Client: The site I want to cover, on an ATP-cone domain-containing protein from Akkermansiaceae, mixes greasy side chains with charged ones. How does a binder bury the first kind without stranding the second?

The target is: MIAFKNKRPLLQTGHCVISDYDREWLEGVLQQAADEAGVALPFRTEIASAILLYLEEKCPLHAVPLEYLFQRIAGMLRQAGLPRIADHLRVQTPPVVIDLHEMATNSPLPLFFYNELEQHLEHLRRLGLTTYEFAGAESCSKLLGDRRRACPTQRRMLDELNAFLATRQQLAG

The starting minibinder, of 69 residues, is: NSSEELEKEIKRLRSEFRRALRKWEKVEKRLKKASKGKKKKIKKELRKVRRVLARILRRLIVALMFELP

Predicted structure:
Amino acid sequence: MIAFKNKRPLLQTGHCVISDYDREWLEGVLQQAADEAGVALPFRTEIASAILLYLEEKCPLHAVPLEYLFQRIAGMLRQAGLPRIADHLRVQTPPVVIDLHEMATNSPLPLFFYNELEQHLEHLRRLGLTTYEFAGAESCSKLLGDRRRACPTQRRMLDELNAFLATRQQLAG
Amino acid sequence: NSSEELEKEIKRLRSEFRRALRKWEKVEKRLKKASKGKKKKIKKELRKVRRVLARILRRLIVALMFELP
Repeated sequence: MIAFKNKRPLLQTGHCVISDYDREWLEGVLQQAADEAGVALPFRTEIASAILLYLEEKCPLHAVPLEYLFQRIAGMLRQAGLPRIADHLRVQTPPVVIDLHEMATNSPLPLFFYNELEQHLEHLRRLGLTTYEFAGAESCSKLLGDRRRACPTQRRMLDELNAFLATRQQLAG
Repeated sequence: NSSEELEKEIKRLRSEFRRALRKWEKVEKRLKKASKGKKKKIKKELRKVRRVLARILRRLIVALMFELP
């Protein structure tokens, strides 16, 4: 009866297209803007759901430039009485999940691991994919720490890894 | 025409949203002031009012997204 499995338009970054965005991504975008504006957003889920409904049922475009979508969301927020959230809305892509454990399995030496990670992030940035979610950091730090069970350097390695990741997330903005 | 009909719909939805939002806010204030024994009933009412508000908001947002130039 319902034939709408993939009715959402593609998002264009200018260098690639994105098809797997969802409500949770839009909720995160809205919450980030609300946090930066210092205002509450009690209907975050409902607003994100309505944006998706527009994209699925009313948007005439098959492929939507990312900047255009965010301009339209910001305009809607202003008209809905949420101008401070609109002012802090940041154009961004859905997060790319990066499995640090898997990468460390393939490159367990720290120097090679960090070099490979840096190259991967650079590739994603060239595609216009500027938001990342890093998975498996703790297990990754154990692999990089030479698999020693009682070695306190694993905590130091995790701290170093987290510091590295934080700076790369900031540059992706 | 269809542009005029959309503008009328948005005006109506704004009015409905304002009324529903005020109702939600009143119920929320009652919850904060309620005795422990009455909170369960008020929470049930709050969920009901929130569902109505969410439906209105959804329609309003879709209409606003569509109307924008």

Consultant: It has to match them patch by patch. The structures and binding effects discussed here are computed, and none is an experimental measurement. The binder's second helix lies across target Phe43, Ile47, Ala50, Leu53, Tyr54 and Met76, with Glu46, Lys58 and Arg72 supplying charges. Its tail meets target Arg72, and its first helix reaches target Gln79. Each trial modifies the incumbent, meaning the best design so far.

Client: What happens on changing binder arginine 50 to alanine?

Consultant: Predicted affinity is lower. In the second helix, Arg50 forms a salt bridge with target Glu46, hydrogen bonds to the backbone of Pro42 and rests against Phe43. Alanine keeps no steady contact, probably because a methyl group has neither the reach nor the polarity.

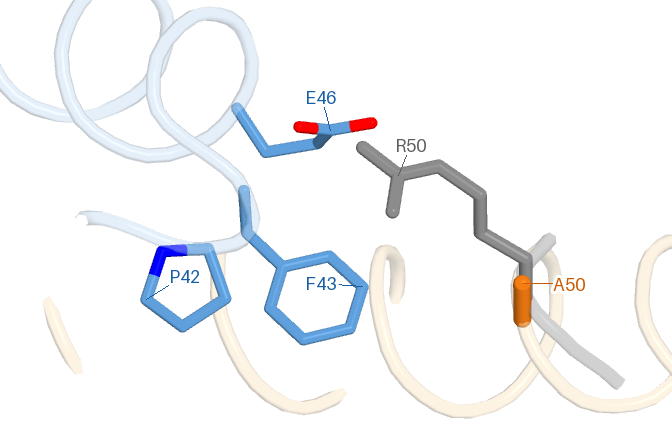
Binder arginine 50 to alanine beside target Pro42, Phe43 and Glu46, with the old side chain gray, the new one orange and the target's residues blue. Throughout, dashed lines are the polar contacts of just the one model drawn; the description keeps to bonds found in a majority of the models.

Client: And leucine 53 to tyrosine, with leucine 68 to isoleucine?

Consultant: The pair is inferior by the score. Binder Tyr53 touches target Phe43, as the leucine does. In the tail, Ile68 keeps its hold on target Arg72 and Gly75 but trades Met76 for Gln79, while binder Pro69 loses its backbone hydrogen bond to Arg72. Either substitution could be responsible.

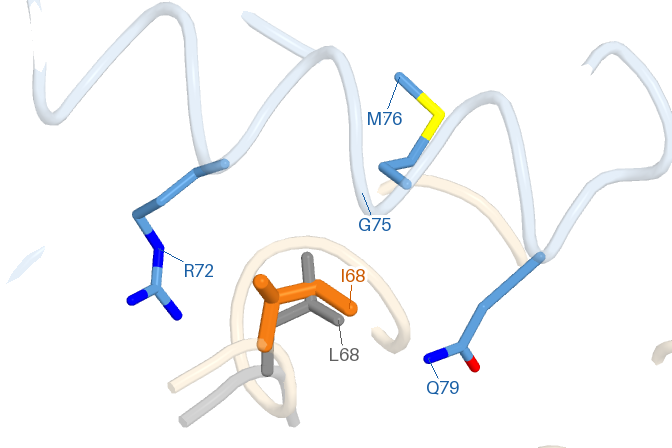
Binder leucine 68 to isoleucine, with target Arg72, Gly75, Met76 and Gln79.

Client: What about arginine 14 to alanine, plus arginine 50 to histidine?

Consultant: Predicted affinity is much lower. Ala14, in the first helix, cannot make the arginine's hydrogen bond to the backbone of target Gln79. His50 still touches target Phe43, but replaces the Glu46 salt bridge with a hydrogen bond and lets go of Pro42. Polar links suffer at both ends of the site, and this trial alone cannot apportion the cost.

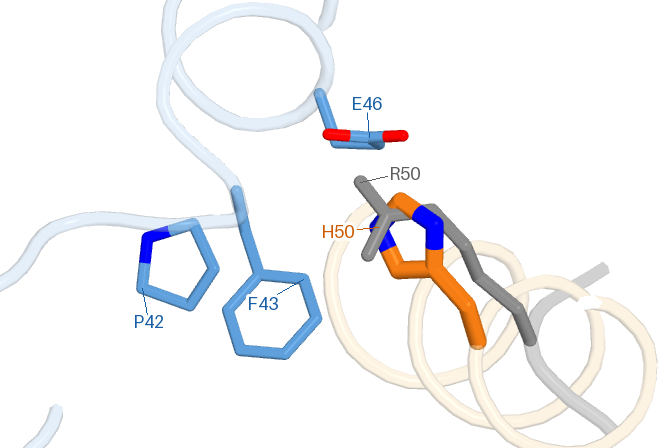
Binder arginine 50 to histidine, with target Pro42, Phe43 and Glu46.

Client: Suppose we change leucine 21 to methionine and leucine 53 to phenylalanine.

Consultant: By the score, that is far inferior. Binder Leu21 only grazes target Phe43, and methionine makes no lasting contact. Binder Phe53 still meets Phe43, but binder Arg50 loses its hydrogen bond to the backbone of target Pro42. A larger ring may crowd this corner, though these modest contact changes hardly explain so large a drop.

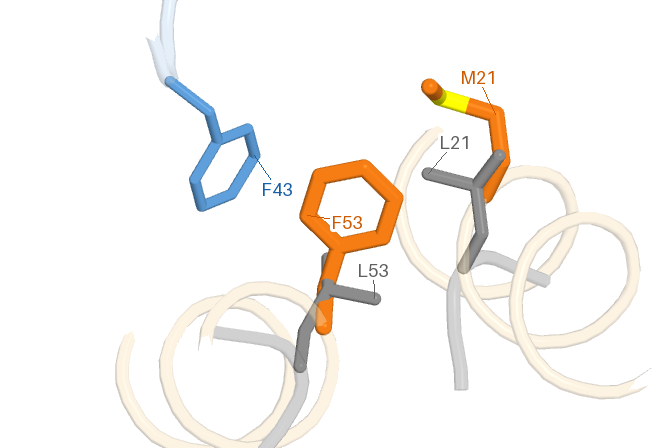
Binder leucine 21 to methionine and leucine 53 to phenylalanine, around target Phe43.

Client: How does arginine 50 to histidine fare by itself?

Consultant: Predicted affinity is about the same, so the incumbent stays. His50 again touches target Phe43 and hydrogen bonds to Glu46, and binder Leu21 settles against Phe43. Since histidine serves where alanine does not, this position seems to need a polar partner for Glu46, though not necessarily a full charge. It also points to the removal of Arg14 as the main cost in the earlier pair.

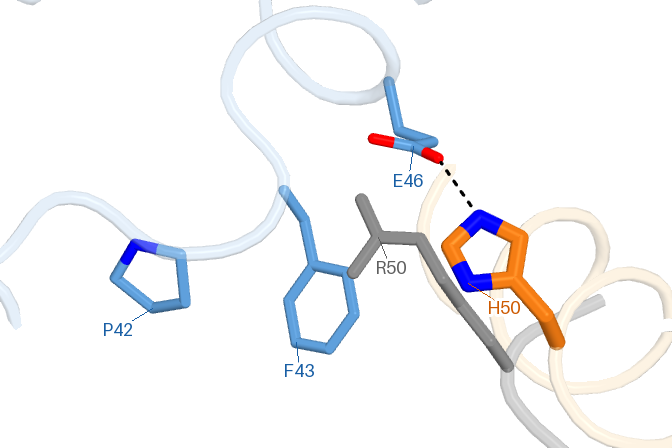
Binder arginine 50 to histidine, near target Pro42, Phe43 and Glu46.

Client: What of leucine 57 to isoleucine with leucine 64 to asparagine?

Consultant: That design is inferior by the score, and the binder shifts on the target. Ile57 leaves target Phe43 for Glu46 and Ile47. Leu64 covers target Met76, Gln79 and Ala80, whereas asparagine keeps only Met76 of those and adds a backbone hydrogen bond to Arg72. The first helix gains contacts, but binder Arg50 and Leu53 come off Phe43. An amide may suit the greasy patch poorly, although both substitutions are in play.

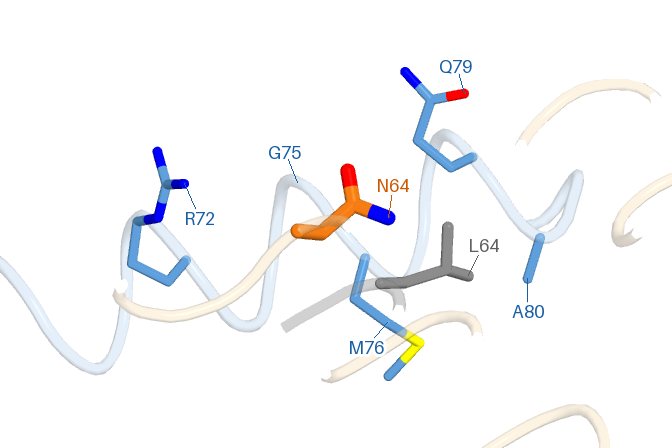
Binder leucine 64 to asparagine, with target Arg72, Gly75, Met76, Gln79 and Ala80.

Client: And phenylalanine 66 to glutamate?

Consultant: Predicted affinity is higher, and this becomes the incumbent. At the end of the second helix, Phe66 lies against target Tyr54 and Lys58. Glutamate keeps both contacts, though the backbone hydrogen bond to Arg72 goes. A negative charge plausibly suits the nearby lysine better than a ring does, but no salt bridge appears in the model.

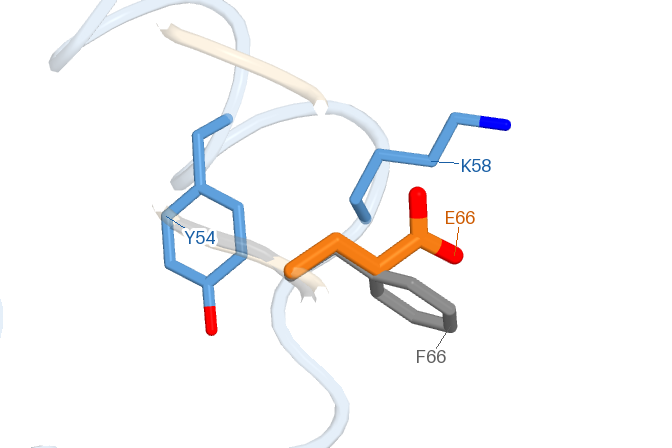
Binder phenylalanine 66 to glutamate, with target Tyr54 and Lys58.

Client: With Glu66 in place, what do leucine 53 to histidine and leucine 68 to valine do?

Consultant: They are level with the incumbent by the score and are not kept. His53 maintains the contact with target Phe43, while the shorter Val68 holds Arg72 and Gly75 but misses Met76. Binder Arg50 loses its salt bridge and its Phe43 contact, whereas binder Trp24 gains Phe43 and Met65 gains target Ile51. The gains may offset the losses.

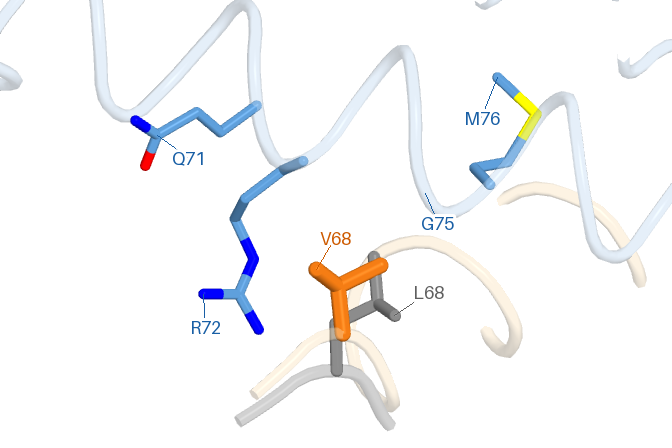
Binder leucine 68 to valine, with target Gln71, Arg72, Gly75 and Met76.

Client: How about leucine 57 to phenylalanine and valine 62 to glutamine?

Consultant: Together they give lower predicted affinity. Phe57 adds target Ile47 to its Phe43 contact. Val62 sits against target Ala50 and Leu53, but the longer, polar glutamine retains only Leu53. Binder Arg50 also loses its salt bridge to target Glu46, and Leu68 its backbone hydrogen bond to Arg72. The extra bulk may unsettle the helix's fit.

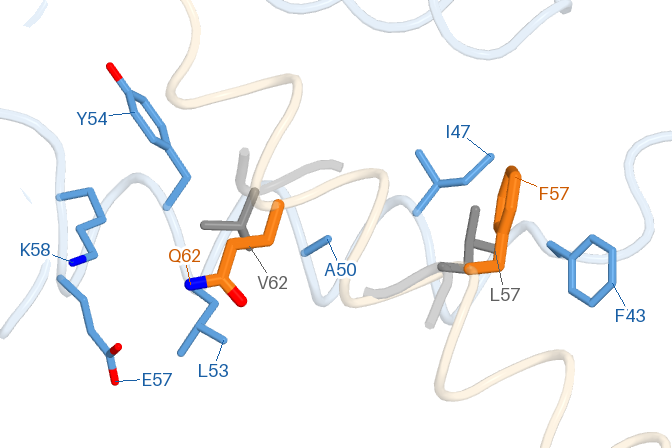
Binder leucine 57 to phenylalanine and valine 62 to glutamine, with target residues including Phe43, Ile47, Ala50 and Leu53.

Client: And valine 62 to threonine, with leucine 68 to methionine?

Consultant: This too is inferior by the score. Thr62 hydrogen bonds to the backbone of target Ala50 and touches Tyr54, giving up valine's nonpolar contacts with Ala50 and Leu53. Met68 holds target Arg72 and Gly75 but loses Met76. Both designs with a polar residue at binder position 62 fall behind, suggesting a preference for hydrocarbon there, though neither isolates it.

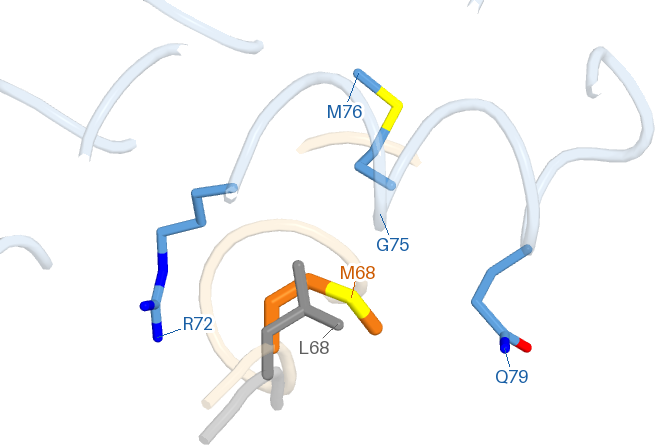
Binder leucine 68 to methionine, with target Arg72, Gly75, Met76 and Gln79.

Client: What comes of tryptophan 24 to tyrosine and arginine 58 to methionine?

Consultant: The result is superior by the score, and both substitutions enter the incumbent. In the first helix, neither the incumbent's Trp24 nor the tyrosine has a steady target contact. In the second, binder Arg58 lies against target Ala50 and Leu53, while methionine lies along Glu46, Ser49 and Ala50. A flexible, uncharged chain may be easier to bury there, but the credit belongs to the pair.

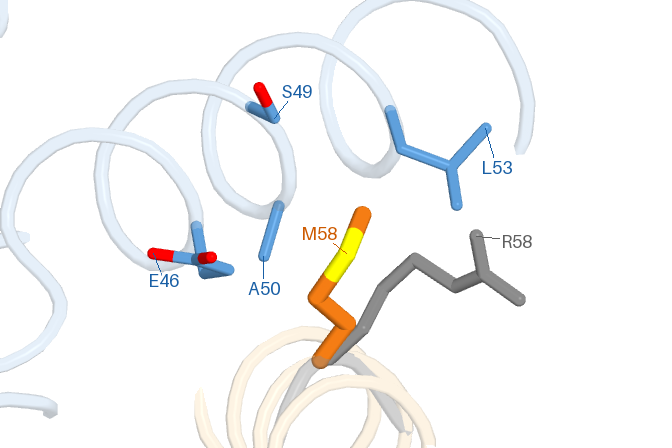
Binder arginine 58 to methionine, with target Glu46, Ser49, Ala50 and Leu53.

Client: What about leucine 64 to tryptophan on that design?

Consultant: Predicted affinity is essentially unchanged, and leucine stays. Tryptophan covers the same target residues, Met76, Gln79 and Ala80. Binder Met65 gains target Ile51 as Leu68 loses Met76. The patch apparently accepts a larger hydrophobic group without rewarding it.

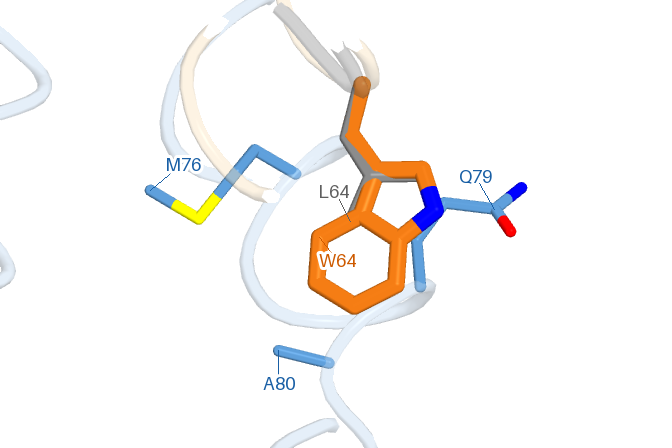
Binder leucine 64 to tryptophan, with target Met76, Gln79 and Ala80.

Client: And leucine 68 to valine alone?

Consultant: It ties with the incumbent by the score and is not adopted. Here valine preserves the leucine's contacts with target Arg72, Gly75 and Met76, including the backbone hydrogen bond to Arg72. Binder Pro69 loses its own bond to Arg72, and nearby contacts reshuffle with no apparent net effect.

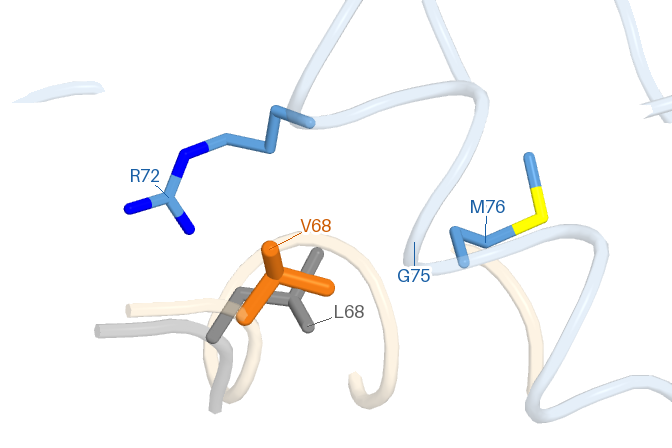
Binder leucine 68 to valine, with target Arg72, Gly75 and Met76.

Client: What does leucine 68 to glutamine do?

Consultant: Predicted affinity holds about steady, so Leu68 remains. Glutamine gives up target Met76, gains a hydrogen bond to Gln79 and keeps the backbone bond to Arg72. That bond needs no particular side chain, which may explain this position's tolerance.

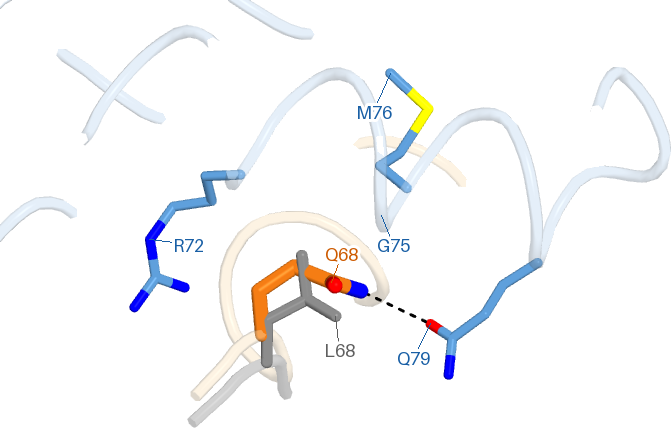
Binder leucine 68 to glutamine, with target Arg72, Gly75, Met76 and Gln79.

Client: And leucine 57 to isoleucine by itself?

Consultant: The score shows no real difference, and the incumbent stands. Isoleucine touches target Phe43 as leucine does, while binder Ile61 slips off target Ile47. This casts suspicion on Asn64 in the earlier pair, although the surrounding design has since changed.

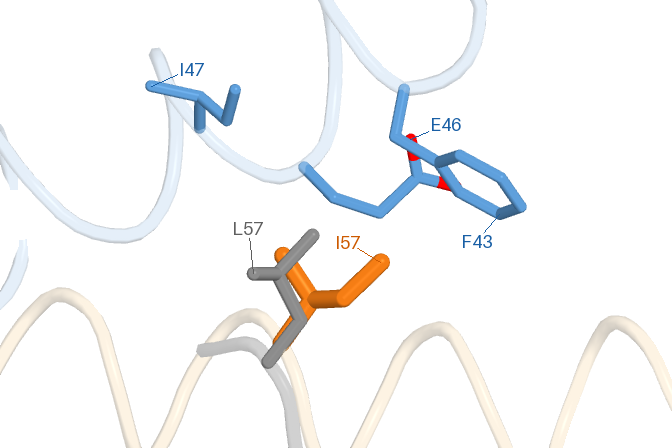
Binder leucine 57 to isoleucine, with target Phe43, Glu46 and Ile47.

Client: Which design is best overall?

Consultant: The one carrying phenylalanine 66 to glutamate, tryptophan 24 to tyrosine and arginine 58 to methionine. Its predicted affinity is much higher than the starting design's, and its interface is modelled with confidence.

Its sequence is: NSSEELEKEIKRLRSEFRRALRKYEKVEKRLKKASKGKKKKIKKELRKVRRVLARILMRLIVALMEELP

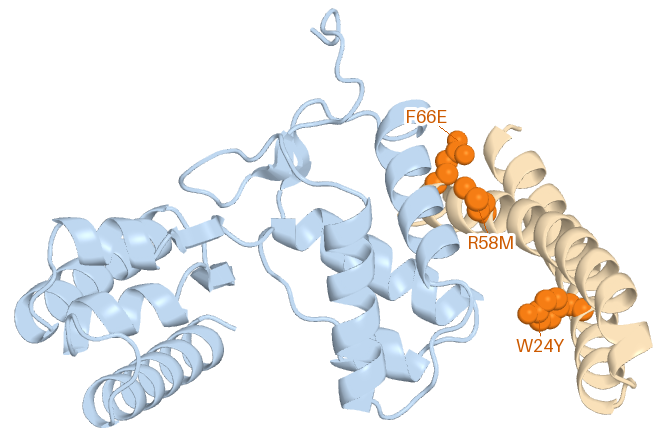
The whole final complex, with the target pale blue, the binder pale orange and the side chains that differ from the start as orange spheres.

Client: So what does this target want from a binder?

Consultant: The predictions favor a hydrophobic helix face with polar links at its edges. Binder Leu53 and Leu57 cover target Phe43, while Ile61, Val62, Leu64 and Met65 cover the surface around target Ala50, Tyr54 and Met76. Methionine suits binder position 58, at least alongside Tyr24.

At the edges, they favor Arg14 reaching the backbone of target Gln79, arginine or histidine at position 50 for target Glu46, and glutamate at 66 near target Lys58. The tail's backbone holds target Arg72, with leucine, valine or glutamine all acceptable at 68.

Avoid alanine at binder position 50, and probably at 14. On the weaker evidence of paired substitutions, be wary of polar residues at 62 and 64, and of phenylalanine or tyrosine at 53.